Q: Which surface does this 90-residue minibinder cover on its target, the putative catalytic core of a MazG NTP pyrophosphohydrolase from Dolichocephalovirinae?

Target: MGGLQQRLWLWFHAAFGGRWSTPQDRALRVLEEAVELAQAVGIIRGVALHMVDHVYDRPPGEPLQELAGVFNTVLLTAQSMGVDAEQAGEHELQQAWGRIDEIRAKQADKVML

Starting binder: SEERFYNDVFFPPDELMDNIDFEDPENIELMAEFLLYLRKKYKEKGEDYTKEQTIADMREAFDKLKDRLKASPNLEEAFEEWLEELKKIQ

Structure prediction before any mutation:
Amino acid sequence: MGGLQQRLWLWFHAAFGGRWSTPQDRALRVLEEAVELAQAVGIIRGVALHMVDHVYDRPPGEPLQELAGVFNTVLLTAQSMGVDAEQAGEHELQQAWGRIDEIRAKQADKVML
Amino acid sequence: SEERFYNDVFFPPDELMDNIDFEDPENIELMAEFLLYLRKKYKEKGEDYTKEQTIADMREAFDKLKDRLKASPNLEEAFEEWLEELKKIQ
Repeated sequence: MGGLQQRLWLWFHAAFGGRWSTPQDRALRVLEEAVELAQAVGIIRGVALHMVDHVYDRPPGEPLQELAGVFNTVLLTAQSMGVDAEQAGEHELQQAWGRIDEIRAKQADKVML
Repeated sequence: SEERFYNDVFFPPDELMDNIDFEDPENIELMAEFLLYLRKKYKEKGEDYTKEQTIADMREAFDKLKDRLKASPNLEEAFEEWLEELKKIQ
């Protein structure tokens, strides 16, 4: 397992205590972040909605293969933006440790998706 | 450099992480407890939390949990190397 992946998993368990950790939970969060990224770079709602229909008009692929595709296209997106994806992720994780007390306090009163 | 020290405390090096099986939920919980303990110390002491006190607390906390970690024989050496690198941060 890669170093950033292990550190993210450690932080995630510290923050959520093992909750929300199924493959479906994590994949749903990936989807949310992907849509937020698309929005941030100017992809309009209609294009995003059409993409969902396009995907679901085909049978599902293999989970590992699709996971690899997500990872690789994130790296290509970072390259297109002129940024280092790993450095961005490390910076965000450092910031996330600073917020962990707030996140943990909200766990008692919040439903996470 | 205090920011760098703090960041590195919450970014255990690959050499340490590679000695711990992260497929084991108990290992994850123990390491999370270790880091949460240190976060609590930073919150309680703020600027009064010196590098030397932090390293001492890390060693004490690690000594209490290390026998419960399912890890490679090199775990303790990797931990000590981590502390030595932290001491070098100015």

A: It covers two helical stretches of the target, one running from Q6 to A14 and the other from E90 to R104. Together they offer nonpolar side chains such as L10 and W97, and charged ones such as R7 and D101. All structures and binding outcomes here are computed, with nothing measured in a lab.

Q: Is it true that the binder change F11->S weakens binding?

A: No, predicted binding is stronger. Binder F11, in a loop, lies against target R7, E90, L93 and Q94, while serine only grazes R7 and E90. A small polar group may suit this charged spot better than a ring. The change is kept.

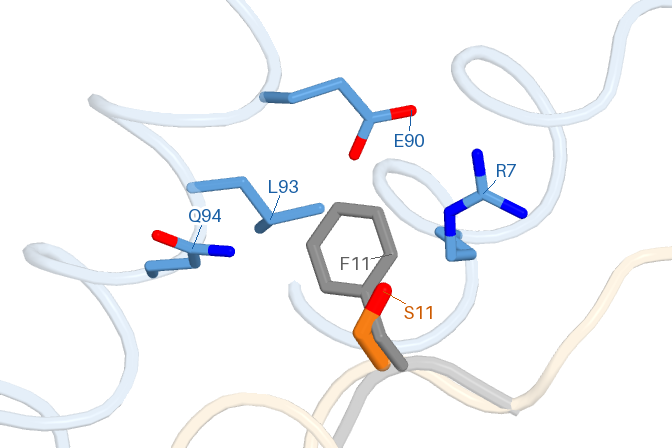
F11->S near target R7, E90, L93 and Q94, with the old side chain gray, the new one orange and target residues blue. Throughout, dashed lines are the polar contacts of just the one model drawn; the text follows the consensus of the predictions, so the two can differ.

Q: Do I28->V and R39->H together improve on that mutant?

A: Yes, predicted binding goes up, and both carry forward. In the binder's third helix, V28 touches target W9 as well as H13. H39 gives up arginine's salt bridge to target D101 and hydrogen bond to the G98 backbone, but hydrogen-bonds to D101 and stays against I100. Either change could be responsible.

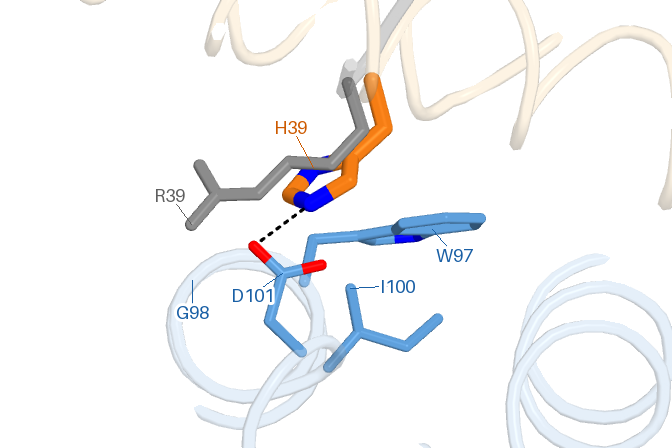
R39->H near target G98, I100 and D101.

Q: Is the mutant with Y6->L and A32->V stronger or weaker than the best design so far?

A: Weaker, by prediction. Binder position 6 loses its faint contact with target W97. V32 adds target L10 to alanine's contacts with H13 and A14, but a branched side chain may crowd that space.

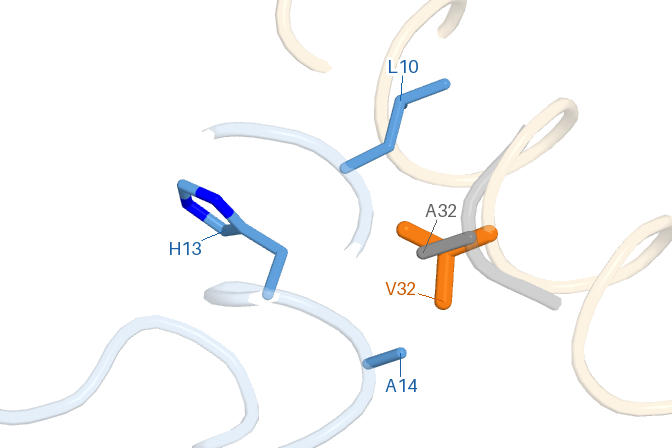
A32->V near target L10, H13 and A14.

Q: What should Y6->F with S11->D do?

A: Probably weaken binding greatly. F6 slips away from target W97. D11 forms a salt bridge with target R7 but sits near the like-charged E90, and binder D14 loses its own bridge to R7. Binder N7 also loses a hydrogen bond to target Q94. The added acid may disrupt more than it contributes.

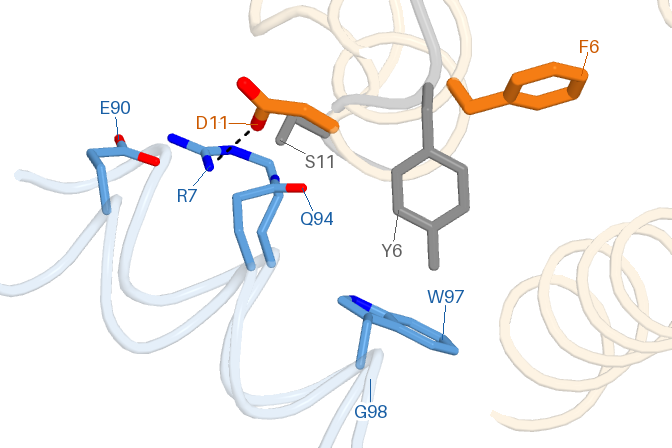
S11->D and Y6->F near target R7, E90, Q94 and W97.

Q: Explain the effect of F10->V with K43->Y.

A: Predicted binding is about unchanged, so neither is kept. Valine still rests on target W97, while Y43 abandons lysine's salt bridge to target D101. The ring at 10 and that bridge seem dispensable, though new contacts, including binder H39 with W97, could compensate.

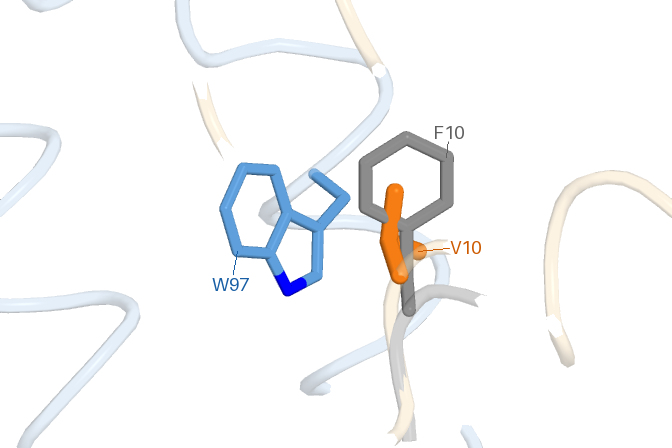
F10->V near target W97.

Q: Would D14->E with K43->E bind more poorly than the best design so far?

A: Yes, in the prediction. In the binder's second helix, the longer E14 loses aspartate's bridge to target R7 and touches M1 instead. E43 replaces attraction to target D101 with a like charge, which probably adds to the harm.

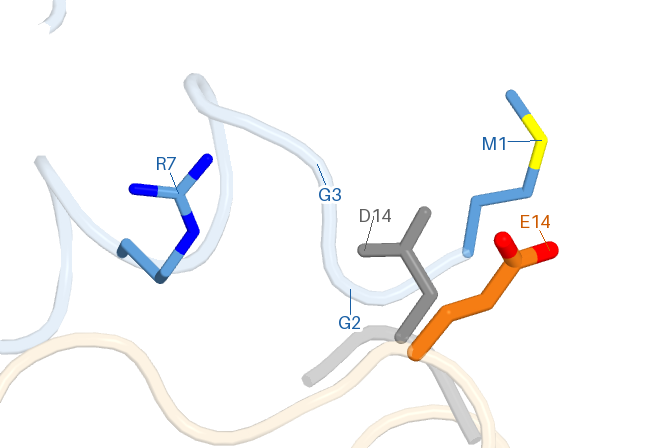
D14->E near target M1 and R7.

Q: Does combining N7->S, F22->Y, L35->A and K43->R help?

A: No, predicted binding is far worse, with no reliable placement of the binder. Beforehand, binder N7 hydrogen-bonds to target Q94, F22 covers Q6 and L10, L35 spans L10 and W97, and K43 pairs with D101. Shrinking L35 could leave a nonpolar cavity, but the other changes may share the blame.

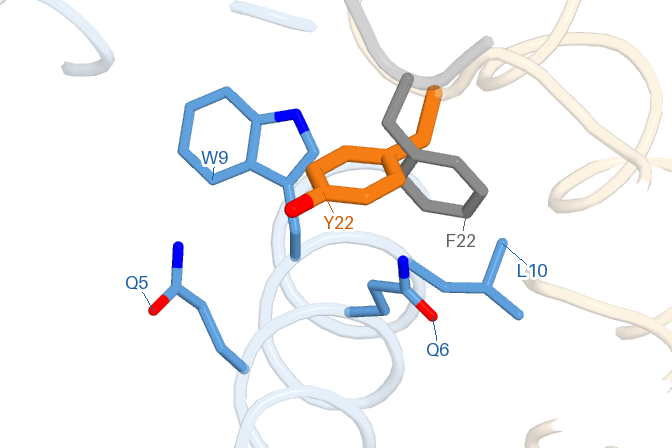
F22->Y near target Q6, W9 and L10.

Q: Is A32->L alone stronger or weaker?

A: Much weaker in the model, which finds no dependable binding arrangement. Binder A32 nestles against target H13 and A14, where leucine probably lacks room.

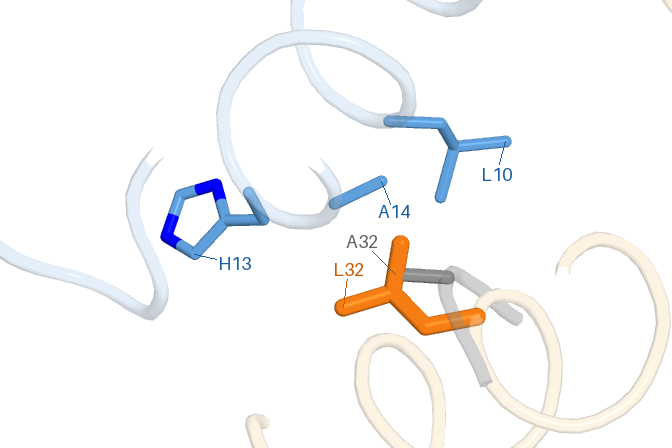
A32->L near target L10, H13 and A14.

Q: What do you predict for Y6->F with L35->Y?

A: Probably far weaker binding, and the complex is too uncertain to read new contacts. Binder Y6 only brushes target W97, whereas L35 fits against both L10 and W97. Tyrosine may be too bulky there, although Y6->F also appears in an earlier mutant that fares badly.

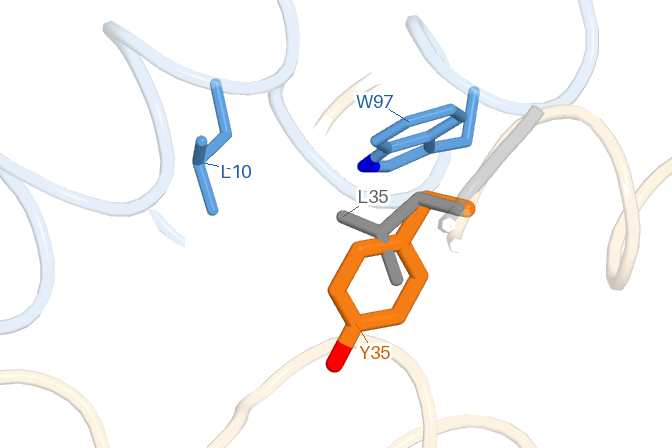
L35->Y near target L10 and W97.

Q: What do P25->E and Y42->F do?

A: They enhance predicted binding, and both are kept. Neither original residue touches the target steadily, nor does F42, and E25 only skims target H13. Contacts explain little here, though replacing proline might alter the start of the binder's third helix.

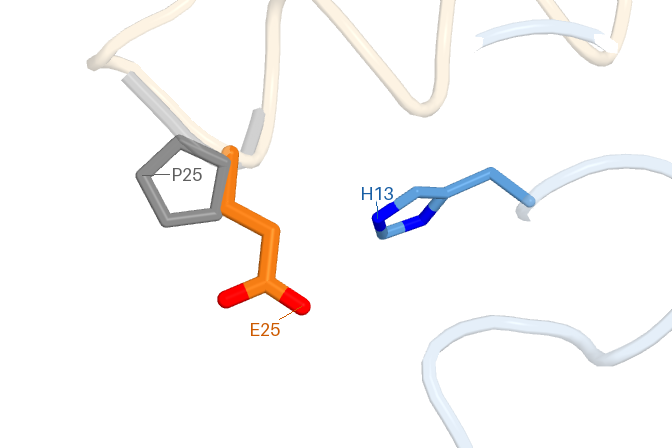
P25->E near target H13.

Q: Is the mutant with F10->M, P12->D, D18->T and L36->M poorer than the best design so far?

A: Yes, far poorer by prediction. M10 stays on target W97, and M36 adds I100 to leucine's contacts with A14 and R104. However, D12 hardly reaches target R7, which proline rests against, and T18 loses a faint contact with Q6. Losing proline may loosen the binder's loop, but no change is isolated.

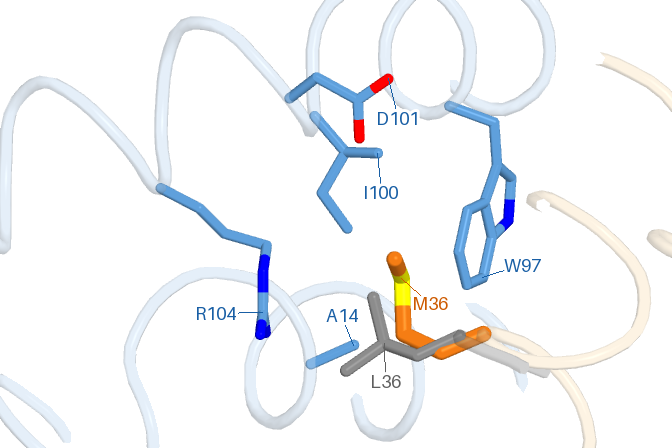
L36->M near target A14, I100 and R104.

Q: Do S11->Q, M17->Q, E25->K and L35->A improve binding?

A: No, predicted binding drops sharply, and the binder's position becomes uncertain. Binder S11 and E25 have only glancing contacts, but M17 covers target Q6 and L10, and L35 covers L10 and W97. Stripping nonpolar cover from L10 is a plausible cause.

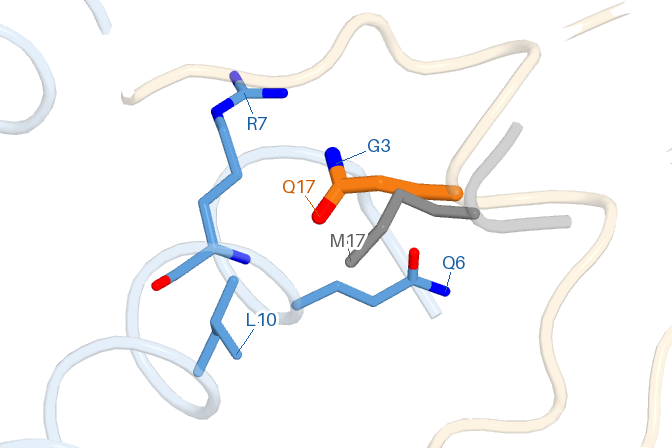
M17->Q near target Q6, R7 and L10.

Q: Is the mutant with E15->K and T54->V stronger or weaker?

A: Neither; its predicted binding is comparable, and the changes are not kept. These positions, in the binder's second and fourth helices, make no lasting target contact before or after.

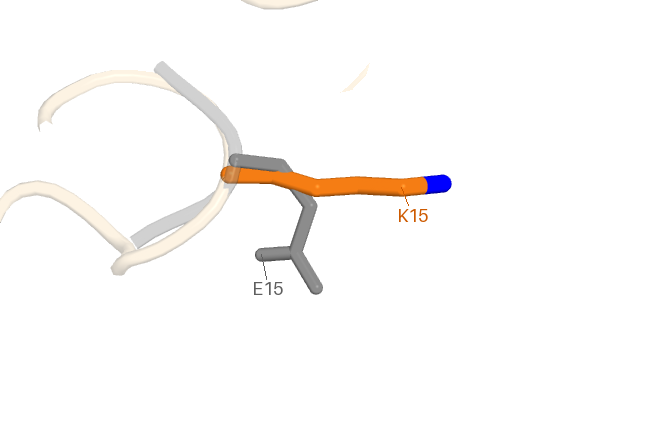
E15->K, with no target residue close enough to draw.

Q: What should follow from D18->F with A32->K?

A: Probably much weaker binding. F18 loses aspartate's light touch on target Q6. K32 keeps target H13 and A14 and even hydrogen-bonds to the H13 backbone. Still, as with valine and leucine, the extra bulk may be unwelcome.

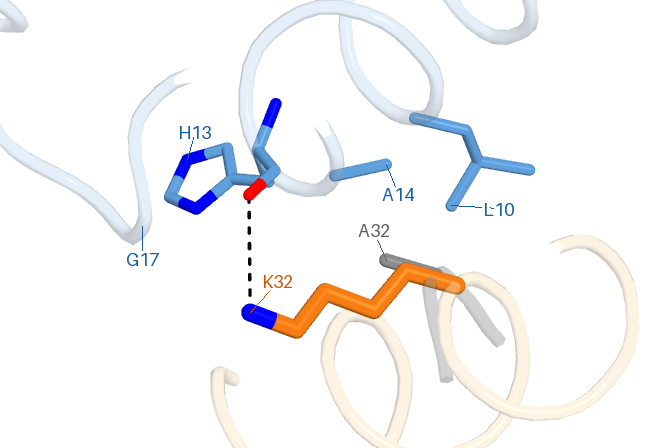
A32->K near target L10, H13 and A14.

Q: Explain the effect of D8->A, D63->N, E77->K and E80->D.

A: They enhance predicted binding, and all carry forward. None of these positions touches the target steadily, before or after, though the backbone of binder P12 gains a hydrogen bond to target R7. The effect may be indirect, through the binder's shape or reduced negative charge.

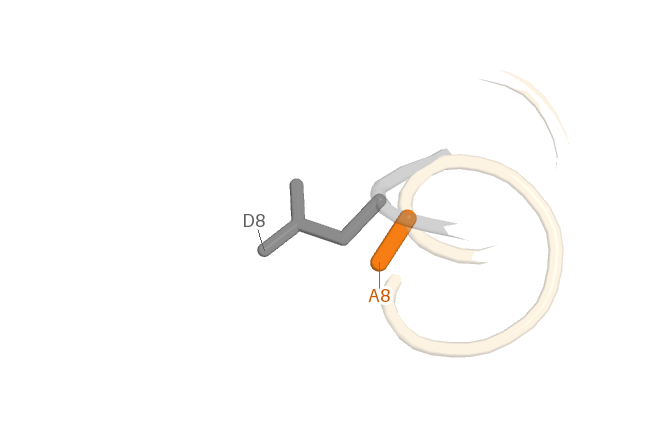
D8->A, with no target residue close enough to draw.

Q: Would F10->M with L36->Y bind more poorly than the best design so far?

A: No, it is predicted to bind more strongly, and both are kept. M10 retains the contact with target W97. Y36 leaves target A14, lies against I100 and R104, and hydrogen-bonds to D101 and R104, which leucine's side chain cannot do. Binder S11 also gains a hydrogen bond to target R7. Tyrosine is the likelier contributor, but it is not tested alone.

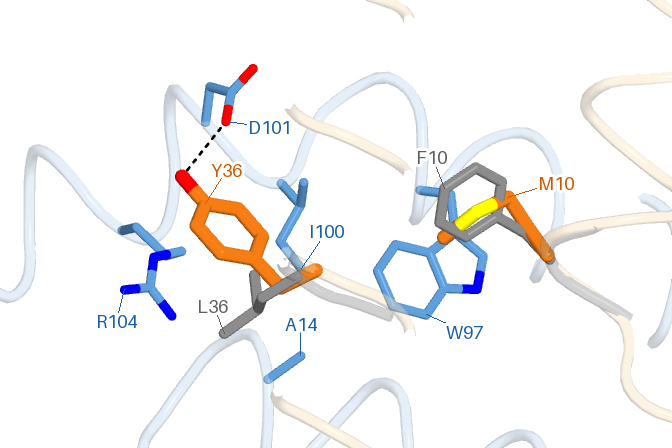
L36->Y and F10->M near target W97, I100, D101 and R104.

Q: Which design is best overall?

A: That last mutant, which has a confidently modelled interface and is predicted to bind far better than the start.

Final binder: SEERFYNAVMSPPDELMDNIDFEDEENVELMAEFLYYLHKKFKEKGEDYTKEQTIADMREAFNKLKDRLKASPNLEKAFDEWLEELKKIQ

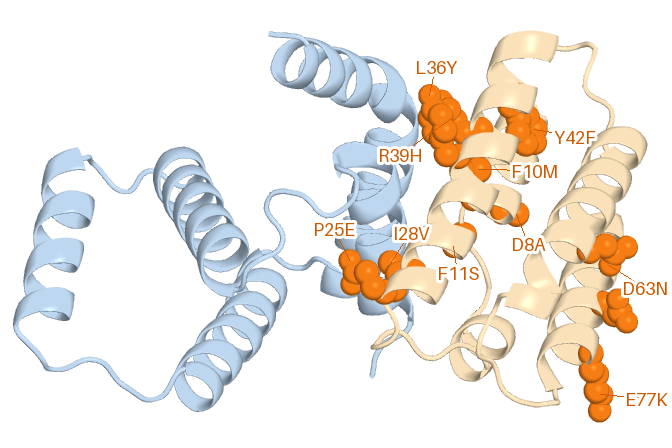
The whole final complex, with the target pale blue, the binder pale orange and side chains that differ from the start as orange spheres.

Q: What does this target want from a binder?

A: The predictions favor a snug nonpolar center: binder M17, F22, M31 and L35 around target L10, L35 and M10 on W97, and V28 on W9 and H13. Binder position 32 does best as alanine.

Around that center they favor well-placed polar groups. Binder S11, the P12 backbone and D14 hold target R7, and N7 rests on Q94. Binder Y36 and H39 combine packing against target I100 with hydrogen bonds to D101, and Y36 also bonds to R104.

They argue against enlarging binder position 32, replacing L35 with alanine or tyrosine, and placing acids at 11 or 43, near target E90 and D101. Only the penalty for A32->L is seen in isolation, so the other warnings are less certain.